# Substitutions in a minibinder against a Flavobacteriales protein-tyrosine-phosphatase

The target is a protein-tyrosine-phosphatase from Flavobacteriales.

Target sequence: MLSIFKSKPELVNLIPNDFVDIHSHILPGIDDGAKNINDSNYLLNSMKNMGFKKVITTPHTMKNVWNNTSETIQNSRKIIETELAELHQTLNLQAASEYFIDEHFVELFKTQPLLTLKDNYVLVEMSYLNPPIPLHEYLFELQLAGYQPILAHPERYVYYHHNFNDYEKLKKMGCYFQVNLLSTVGYYGKDVAIAADKLLQADMINFAGSDIHHKQHIDSFKRKTVIKSNKQLEKVIENNQFFK

Starting binder sequence: GKISKEEKKNLKEVVKQILESKKDKKEVKDALLEFIKDEGLEDFFEENKAAKKLLKVIKSGDFDEDDVTDILADVYDEEGEKAVLKILKGLANY

Folding the sequences together gives this model.
């Protein structure tokens, strides 16, 4: 086939055989991801088969919804270490968290150490309906506490889609950005894919994450990308080697 | 508190994205039923007015984006933002 007629690649074919994933929900019964050990087994095997070499899984911590602590998260990871020992070893499974930014999160990091992805890097998320009113204050305090925020899936916050300058403000505040891989195939809808493409084109995305919760996410890695910025996406995927 | 006008606008856009991500309305129904079962929320969806209405409307298959948005706005007003966010994640199979 002539290069001018080349179709867009399947997402799974963009995953290198040494990929380090930094965003997933595969620990059993701890959040909205894997329900039990059988789900965890399926998801981890699927990740291995797609070329994932290291997994830093990130269950939700969100007061009054998923009341996780460092202890509950590590205990759940230890279940995988015991019951799925070969997968745990093969995927070098580690656990951090995806922290919901609210006043409870601020209280948390002022009194206890956070689970980080590596060094001081912490994965955070926000409400889909509205950024926290004191967002800039919360991000400032997190950084004063010594942490480097990585904002998960900035492309999924609909309130930024028509205010691209707000993304630039977050970057100036010191946020790194992690794009969801499935955004690039339209899994979360067309507007999310457009936002992901714009952020990639602007070189604002630092890292990628699978955000895998279940079988439908796994299956969607077979979809072709719907973005123009596939070269930028490959570079972002390569950046995840920072977490090896 | 009451959902703001801007929050409701954003809620509508999220609902739009969720409905567009599903193959059909049956898949939306299946996602909600599985969410209720997995989270043990049967009593909540039976007892809370807005949640009960959401379940009834989604089971009927006769709904659009505005129907779901308006009902979830009522859940927001009755139970707060985090209840809505949890339901949205359940509907999306996110």
């Amino acid at each position: 086939m002539l290069s001018i007629f080349k179709s867009k690649p399947e997402l799974v074919n963009l995953i290198p055989n040494d990929f380090v994933d930094i965003h997933s929900h595969i620990l059993p019964g701890i959040d909205d991801g894997a329900k039990n050990i059988n789900d965890s087994n399926y998801l981890l095997n699927s990740m291995k088969n797609m070329g994932f070499k290291k997994v830093i899984t990130t269950p939700h911590t969100m007061k009054n919804v998923w009341n996780n602590t460092s202890e509950t998260i590590q205990n759940s990871r230890k279940i995988i270490e015991t019951e799925l020992a070969e997968l745990h070893q093969t995927l070098n499974l580690q656990a951090a968290s995806e922290y919901f930014i609210d006043e409870h999160f601020v209280e948390l990091f002022k009194t206890q150490p956070l689970l980080t992805l590596k060094d001081n890097y912490v994965l955070v998320e926000m409400s889909y309906l509205n950024p926290p009113i004191p967002l800039h204050e919360y991000l400032f305090e997190l950084q004063l506490a010594g942490y480097q925020p990585i904002l998960a899936h900035p492309e999924r916050y609909v309130y930024y889609h028509h205010n691209f300058n707000d993304y630039e403000k977050l970057k100036k505040m010191g946020c790194y950005f992690q794009v969801n891989l499935l955004s690039t195939v339209g899994y979360y809808g067309k507007d999310v894919a457009i936002a992901a493409d714009k952020l990639l084109q602007a070189d604002m995305i630092n890292f990628a994450g699978s955000d895998i919760h279940h079988k439908q996410h796994i299956d969607s890695f077979k979809r072709k990308t719907v973005i123009k910025s596939n070269k930028q996406l490959e570079k972002v995927i390569e950046n995840n080697q920072f977490f090896k | 508190g009451k959902i703001s006008k801007e929050e409701k606008k954003n809620l509508k856009e999220v609902v739009k994205q969720i409905l567009e991500s599903k193959k059909d309305k049956k898949e939306v129904k299946d996602a909600l039923l599985e969410f209720i079962k997995d989270e043990g929320l049967e009593d909540f969806f039976e007892e809370n007015k807005a949640a009960k209405k959401l379940l009834k409307v989604i089971k009927s298959g006769d709904f659009d984006e505005d129907d779901v948005t308006d009902i979830l706005a009522d859940v927001y007003d009755e139970e707060g933002e985090k209840a809505v966010l949890k339901i949205l994640k359940g509907l999306a199979n996110y």

All structures and changes in binding described here are computed predictions, not measurements.

1. The first substitution is Glu13Lys, in helix 1 of the binder, where the glutamate rests against target Val158 and near the similarly charged target Asp191. With Glu13Lys, the binder is predicted to bind about as tightly as before, so the starting design remains the parent sequence. The lysine keeps the Val158 contact, and removing the like-charge pairing brings no evident benefit.

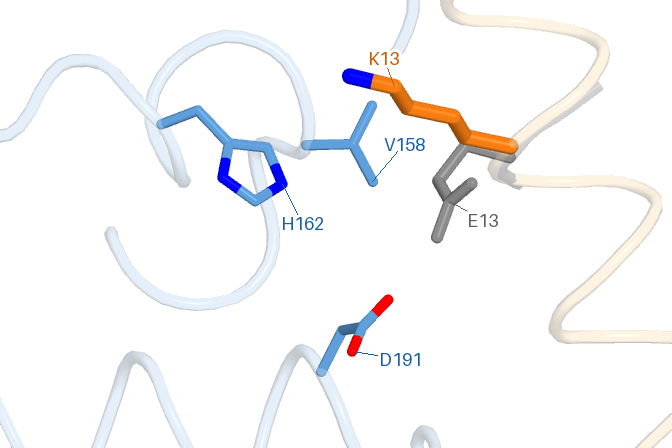
Glu13Lys beside target Val158, His162 and Asp191, with the old side chain in gray, the new one in orange and target residues in blue. Each close-up shows one of several predicted models, with close polar atoms joined by dashes; only those that persist from model to model count as bonds in the text.

2. Glu39Gln alters a helix 2 residue that has no stable contact with the target. The predicted verdict is a gain, and the substitution is carried forward. Gln39 hydrogen-bonds to target Trp66 and the backbone of target Asp31. The amide probably suits this acidic loop because it can donate a hydrogen bond and carries no negative charge.

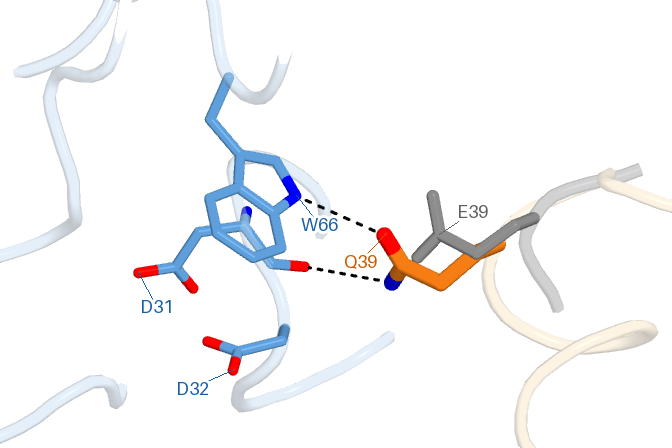
Glu39Gln with target Asp31, Asp32 and Trp66.

3. Leu85Lys replaces a helix 6 leucine nestled among target Met62, Phe100, Ser127, Tyr128 and Leu129. With lysine here, the binder is expected to grip the target far worse, and leucine stays. The variant cannot be placed reliably on the target, so its contacts are unknown. A likely cause is the cost of burying a charge in a largely nonpolar patch.

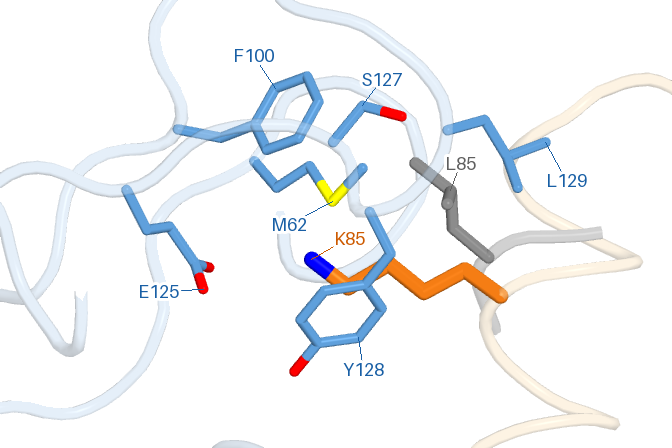
Leu85Lys among target Met62, Phe100, Ser127, Tyr128 and Leu129.

4. Lys82Asp reverses a charge in helix 6. The lysine lies against target Met62, Val65 and Phe100, hydrogen-bonds to the backbone of target Lys63 and forms a salt bridge with target Asp102. Compared with the parent sequence, the variant ranks lower for predicted binding and is dropped. Asp82 retains only the Val65 contact, presumably being too short for the other packing partners and of the wrong charge for Asp102.

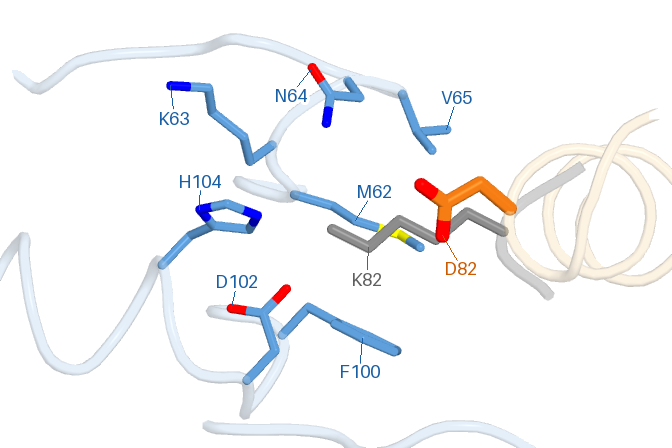
Lys82Asp with target Met62, Lys63, Val65, Phe100 and Asp102.

5. Asn93Gln lengthens a residue at the end of helix 6 that hydrogen-bonds to target Gln216 and, through its own backbone, to target Tyr187 and His217. Carrying Asn93Gln, the modelled complex appears about as stable as that of the parent sequence, which is kept. Gln93 makes backbone hydrogen bonds to target Tyr187 and His214, bonds to target His213, and leans on His213 and His217. One set of contacts seems to be traded for another of similar value.

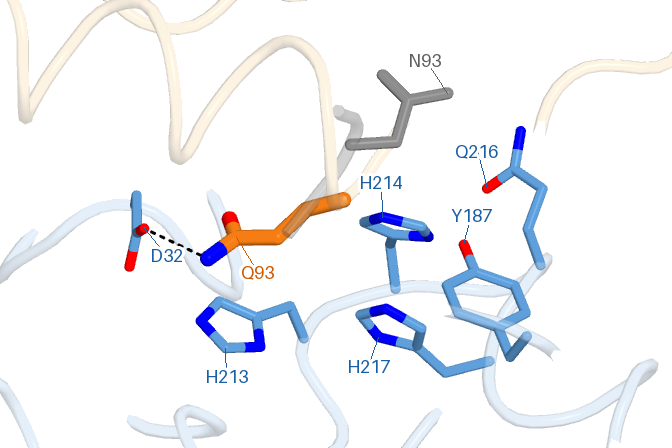
Asn93Gln near target Tyr187, His213, His214, Gln216 and His217.

6. Asn10Leu removes a helix 1 amide that hydrogen-bonds to the backbone of target Leu129 and sits against that residue and target Tyr159. With Asn10Leu, the binder is predicted to bind far less tightly, and the substitution is rejected. Leucine touches both residues but cannot make the hydrogen bond, and binder Glu7 loses its packing against target Asn130. The amide's bond therefore looks like an anchor for helix 1.

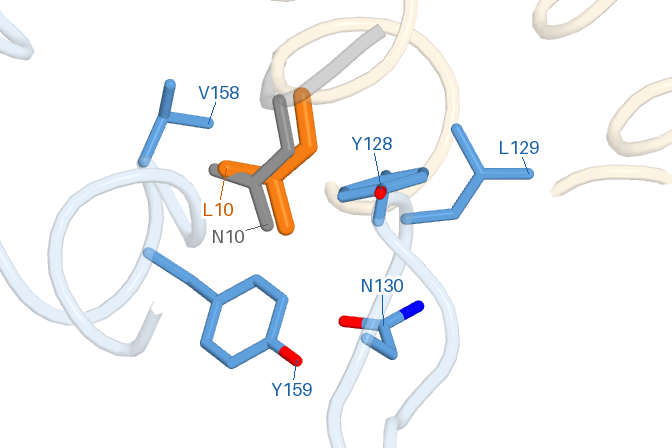
Asn10Leu with target Leu129, Asn130 and Tyr159.

7. Asn10Trp puts a large aromatic ring in place of the same asparagine, the partner of the target's Leu129 backbone. The computed verdict is a loss, so Asn10 remains. Tryptophan covers target Leu129, Val158 and Tyr159 without forming the backbone bond. As with leucine, nonpolar contact apparently cannot make up for it.

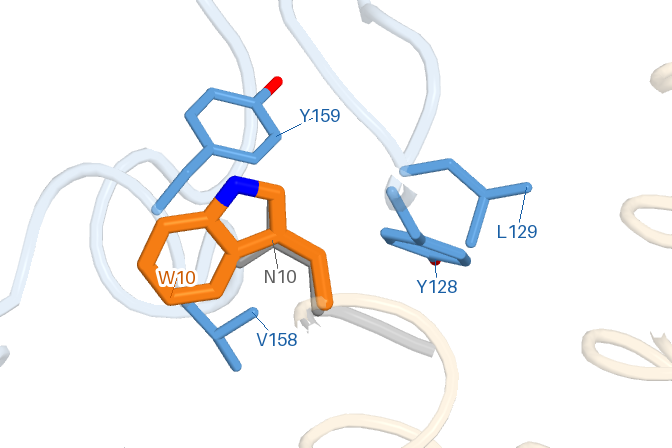
Asn10Trp with target Leu129, Val158 and Tyr159.

8. Glu7Thr shortens a helix 1 residue that touches and hydrogen-bonds to target Asn130. With threonine, the binder is expected to grip the target about the same, and the parent sequence stands. Thr7 preserves both interactions, which may explain the tolerance, while its added contact with target Leu129 yields no clear advantage.

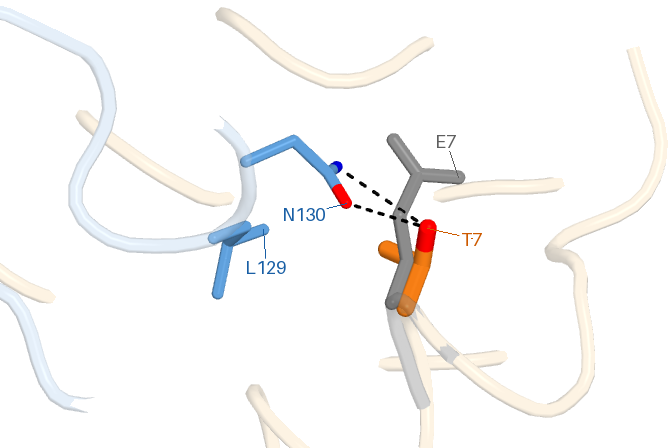
Glu7Thr beside target Leu129 and Asn130.

9. This step combines Glu7Leu, Asn10Trp and Glu13Leu in helix 1. On the target, the first of the old residues bonds to Asn130, the second bonds to the Leu129 backbone and the third rests on Val158. Against the parent sequence, the variant ranks far lower for predicted binding and is discarded. Leu7 and Trp10 still touch the target but make neither hydrogen bond, and Leu13 only grazes target His162. Binder Tyr76, Leu85 and Lys86 each lose a contact too. The missing hydrogen bonds plausibly contribute, although the loss cannot be assigned to one substitution.

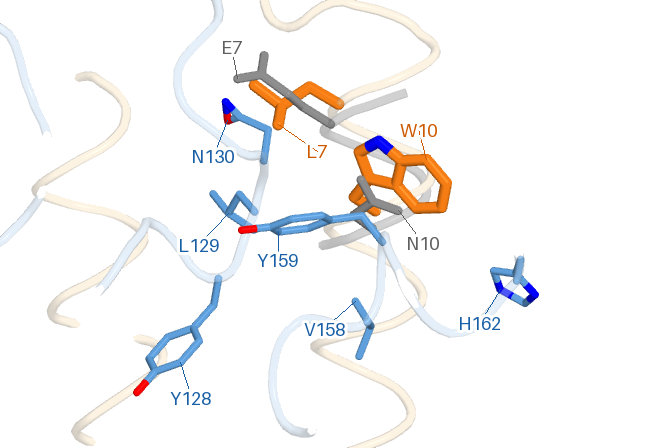
Asn10Trp and Glu7Leu with target Leu129, Asn130, Val158 and Tyr159.

10. Glu7Gln exchanges the glutamate bonded to target Asn130 for its neutral amide. Carrying Glu7Gln, the modelled complex appears more stable, and this variant becomes the parent sequence. Gln7 keeps the Asn130 interactions and reaches target Leu129, while binder Asn93 trades backbone bonds for packing against target His213 and His217. Threonine, also neutral, makes the same local contacts without a gain, so glutamine's length may allow better geometry, though the contacts do not settle this.

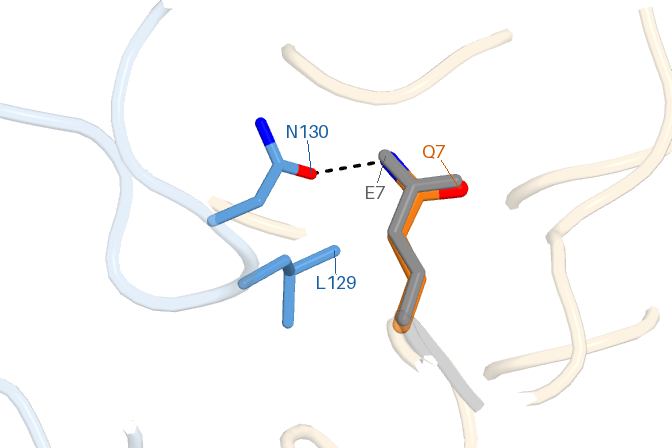
Glu7Gln beside target Leu129 and Asn130.

11. Glu13Lys recurs, now alongside Gln7 and Gln39, again replacing a glutamate that rests on target Val158. With this substitution, the binder is predicted to bind far less tightly, and Glu13 is retained. Lysine still touches Val158, and binder Asn93 loses its packing against target His217. These small changes do not explain the size of the loss, but the contrast with step 1 suggests that tolerance depends on the surrounding sequence.

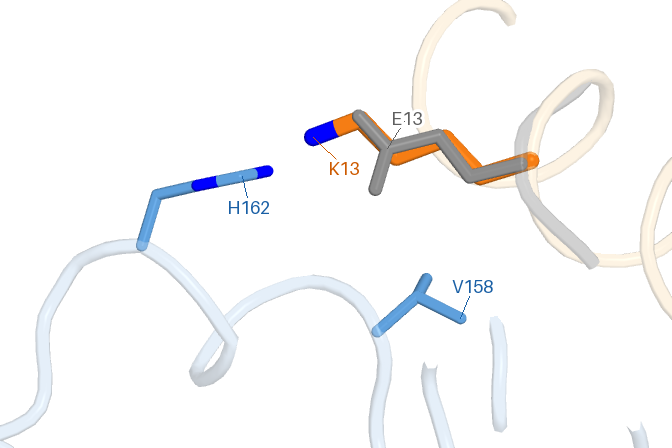
Glu13Lys near target Val158 and His162.

12. Lys89Met removes a charge from helix 6, where the lysine lies against target His60 and Trp66 and forms a salt bridge with target Glu125. The predicted verdict is neutral, leaving the parent sequence unchanged. Methionine contacts target Trp66 and Tyr128, and its packing with these aromatic residues may offset the lost salt bridge.

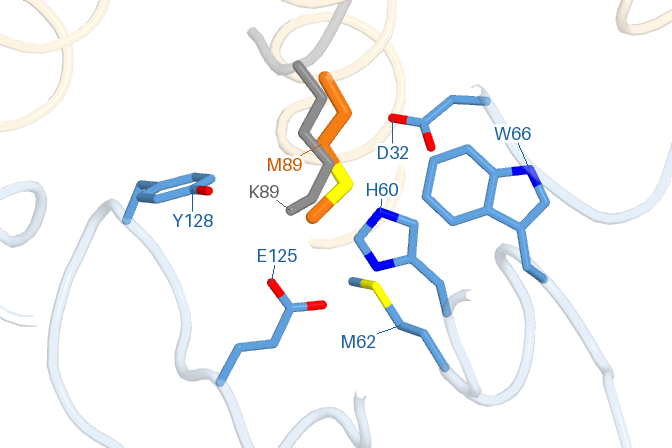
Lys89Met among target His60, Trp66, Glu125 and Tyr128.

13. Glu13Ile places a branched, nonpolar side chain where the glutamate meets target Val158. With isoleucine, the binder is expected to grip the target far worse, and the variant is set aside. The Val158 contact persists, while binder Asn93 gives up packing against target His213 and His217 for a backbone bond to target His214. Touching Val158 is apparently not enough, but the local contacts do not reveal why glutamate is preferred.

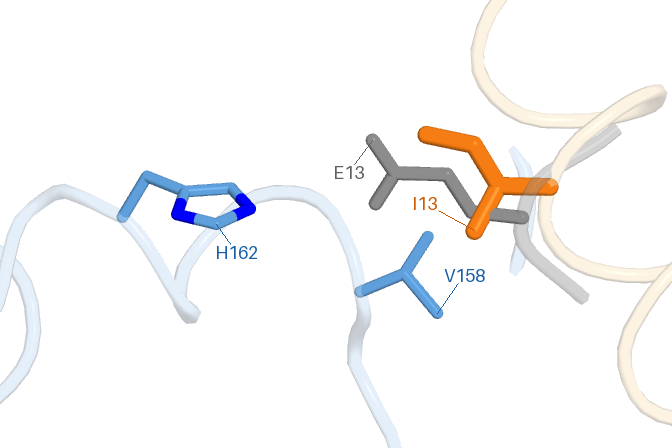
Glu13Ile near target Val158 and His162.

14. Glu20Asp and Ser21Gly in helix 1 arrive together with Asn93Asp in helix 6. Beforehand, Glu20 only brushes target Lys190, Ser21 rests on target Tyr188, and Asn93 lies against target His213 and His217 with a backbone bond to target Gln216. The variant ranks higher for predicted binding than the parent sequence, and all three substitutions are carried forward. Asp20 meets target Gly189 and bonds to the Lys190 backbone, Gly21 makes only glancing contacts, and Asp93 hydrogen-bonds to His217 despite the nearby negative charge of target Asp32. Binder Val14 and Gln17 also gain contacts. The smaller side chains may let helix 1 settle closer, but no single substitution can be credited.

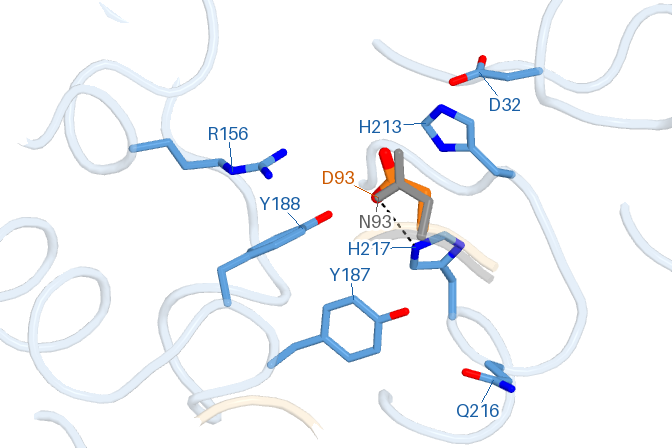
Asn93Asp with target Asp32, His213, Gln216 and His217.

15. Asp93Ser shortens the new aspartate, which touches target His213 and His217 and bonds to the latter. Carrying Asp93Ser, the modelled complex appears less stable than that of the parent sequence, so Asp93 stays. Serine touches His213 and makes backbone bonds to target Tyr187 and His217, while binder Ala92 and Tyr94 each lose a hydrogen bond. The carboxylate probably helps position the binder's C-terminus, although this step does not test it against the original asparagine.

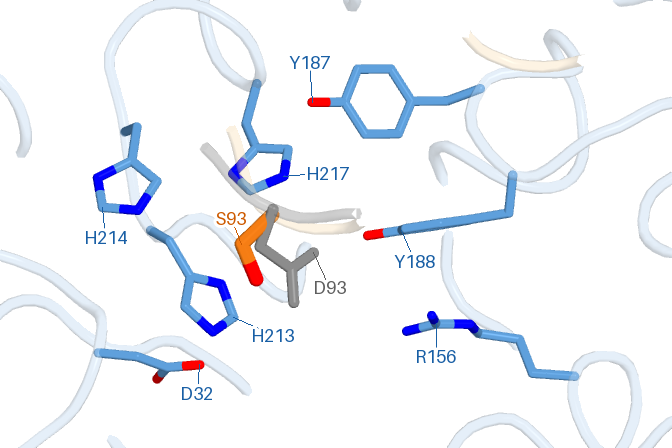
Asp93Ser with target Asp32, Tyr187, His213 and His217.

16. Lys16Arg changes a helix 1 residue in marginal contact with target Asp191. With Lys16Arg, the binder is predicted to bind about as tightly, and lysine is kept. Arginine forms a salt bridge with Asp191, and binder Glu13 gains a hydrogen bond to target His162. The cost of displacing water from these polar groups may cancel the benefit.

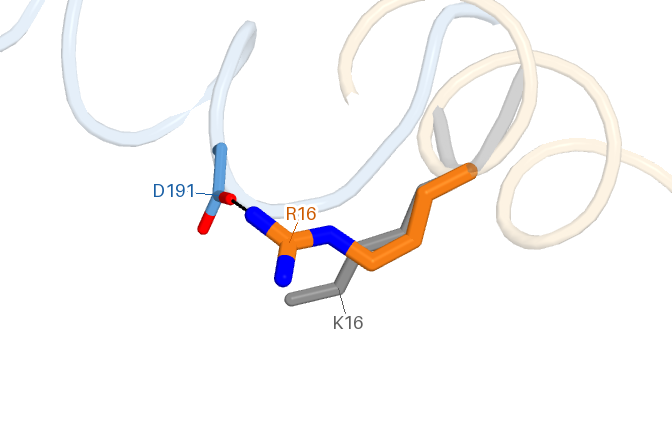
Lys16Arg beside target Asp191.

17. Gln7Phe and Asp20Thr in helix 1 are combined with Glu81Asp in helix 6. The old residues hydrogen-bond to the target at Asn130, the Lys190 backbone and Ser127, respectively. Compared with the parent sequence, the variant ranks lower for predicted binding and is not adopted. Phe7 merely rests against Asn130, Thr20 scarcely reaches the target, and Asp81 has no persistent contact. Losing all three hydrogen bonds is a plausible cause, though their shares cannot be separated.

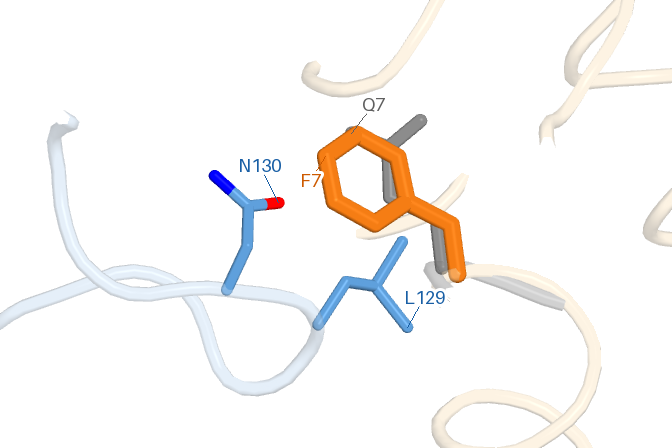
Gln7Phe beside target Leu129 and Asn130.

The best design is the one obtained in step 14, carrying Glu7Gln, Glu20Asp, Ser21Gly, Glu39Gln and Asn93Asp. It is predicted to bind far better than the starting design, and its interface is modelled with confidence.

Final binder sequence: GKISKEQKKNLKEVVKQILDGKKDKKEVKDALLEFIKDQGLEDFFEENKAAKKLLKVIKSGDFDEDDVTDILADVYDEEGEKAVLKILKGLADY

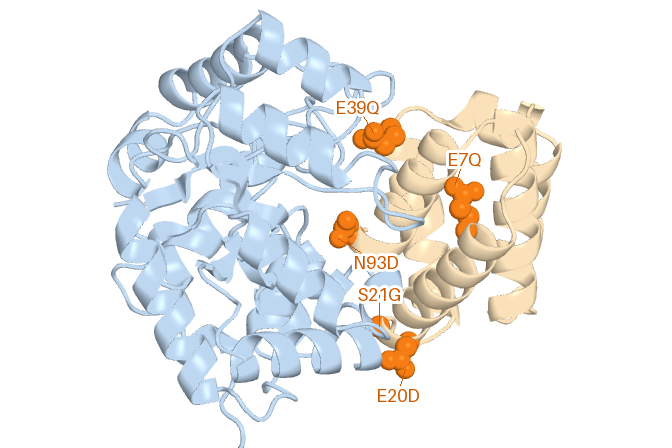
The whole final complex, with the target in pale blue, the binder in pale orange and the side chains that differ from the start as orange spheres.

Against this target, the predictions favor a nonpolar center surrounded by well-placed polar groups. On binder helix 6, they favor leucine at position 85 against target Met62 and Phe100, a long, positive lysine at 82 reaching target Asp102, and aspartate over serine at 93 beside target His217. Position 89 accepts either lysine or methionine. Neutral amides are preferred at binder positions 7, 10 and 39, where they bond to the target at Asn130, the Leu129 backbone, and Trp66 and the Asp31 backbone, respectively. Small residues at positions 20 and 21 are supported only as a group with Asp93. The predictions argue against burying a charge at 85, reversing the charge at 82, exchanging the hydrogen bonds of helix 1 for nonpolar bulk, and replacing binder Glu13 once Gln7 and Gln39 are in place.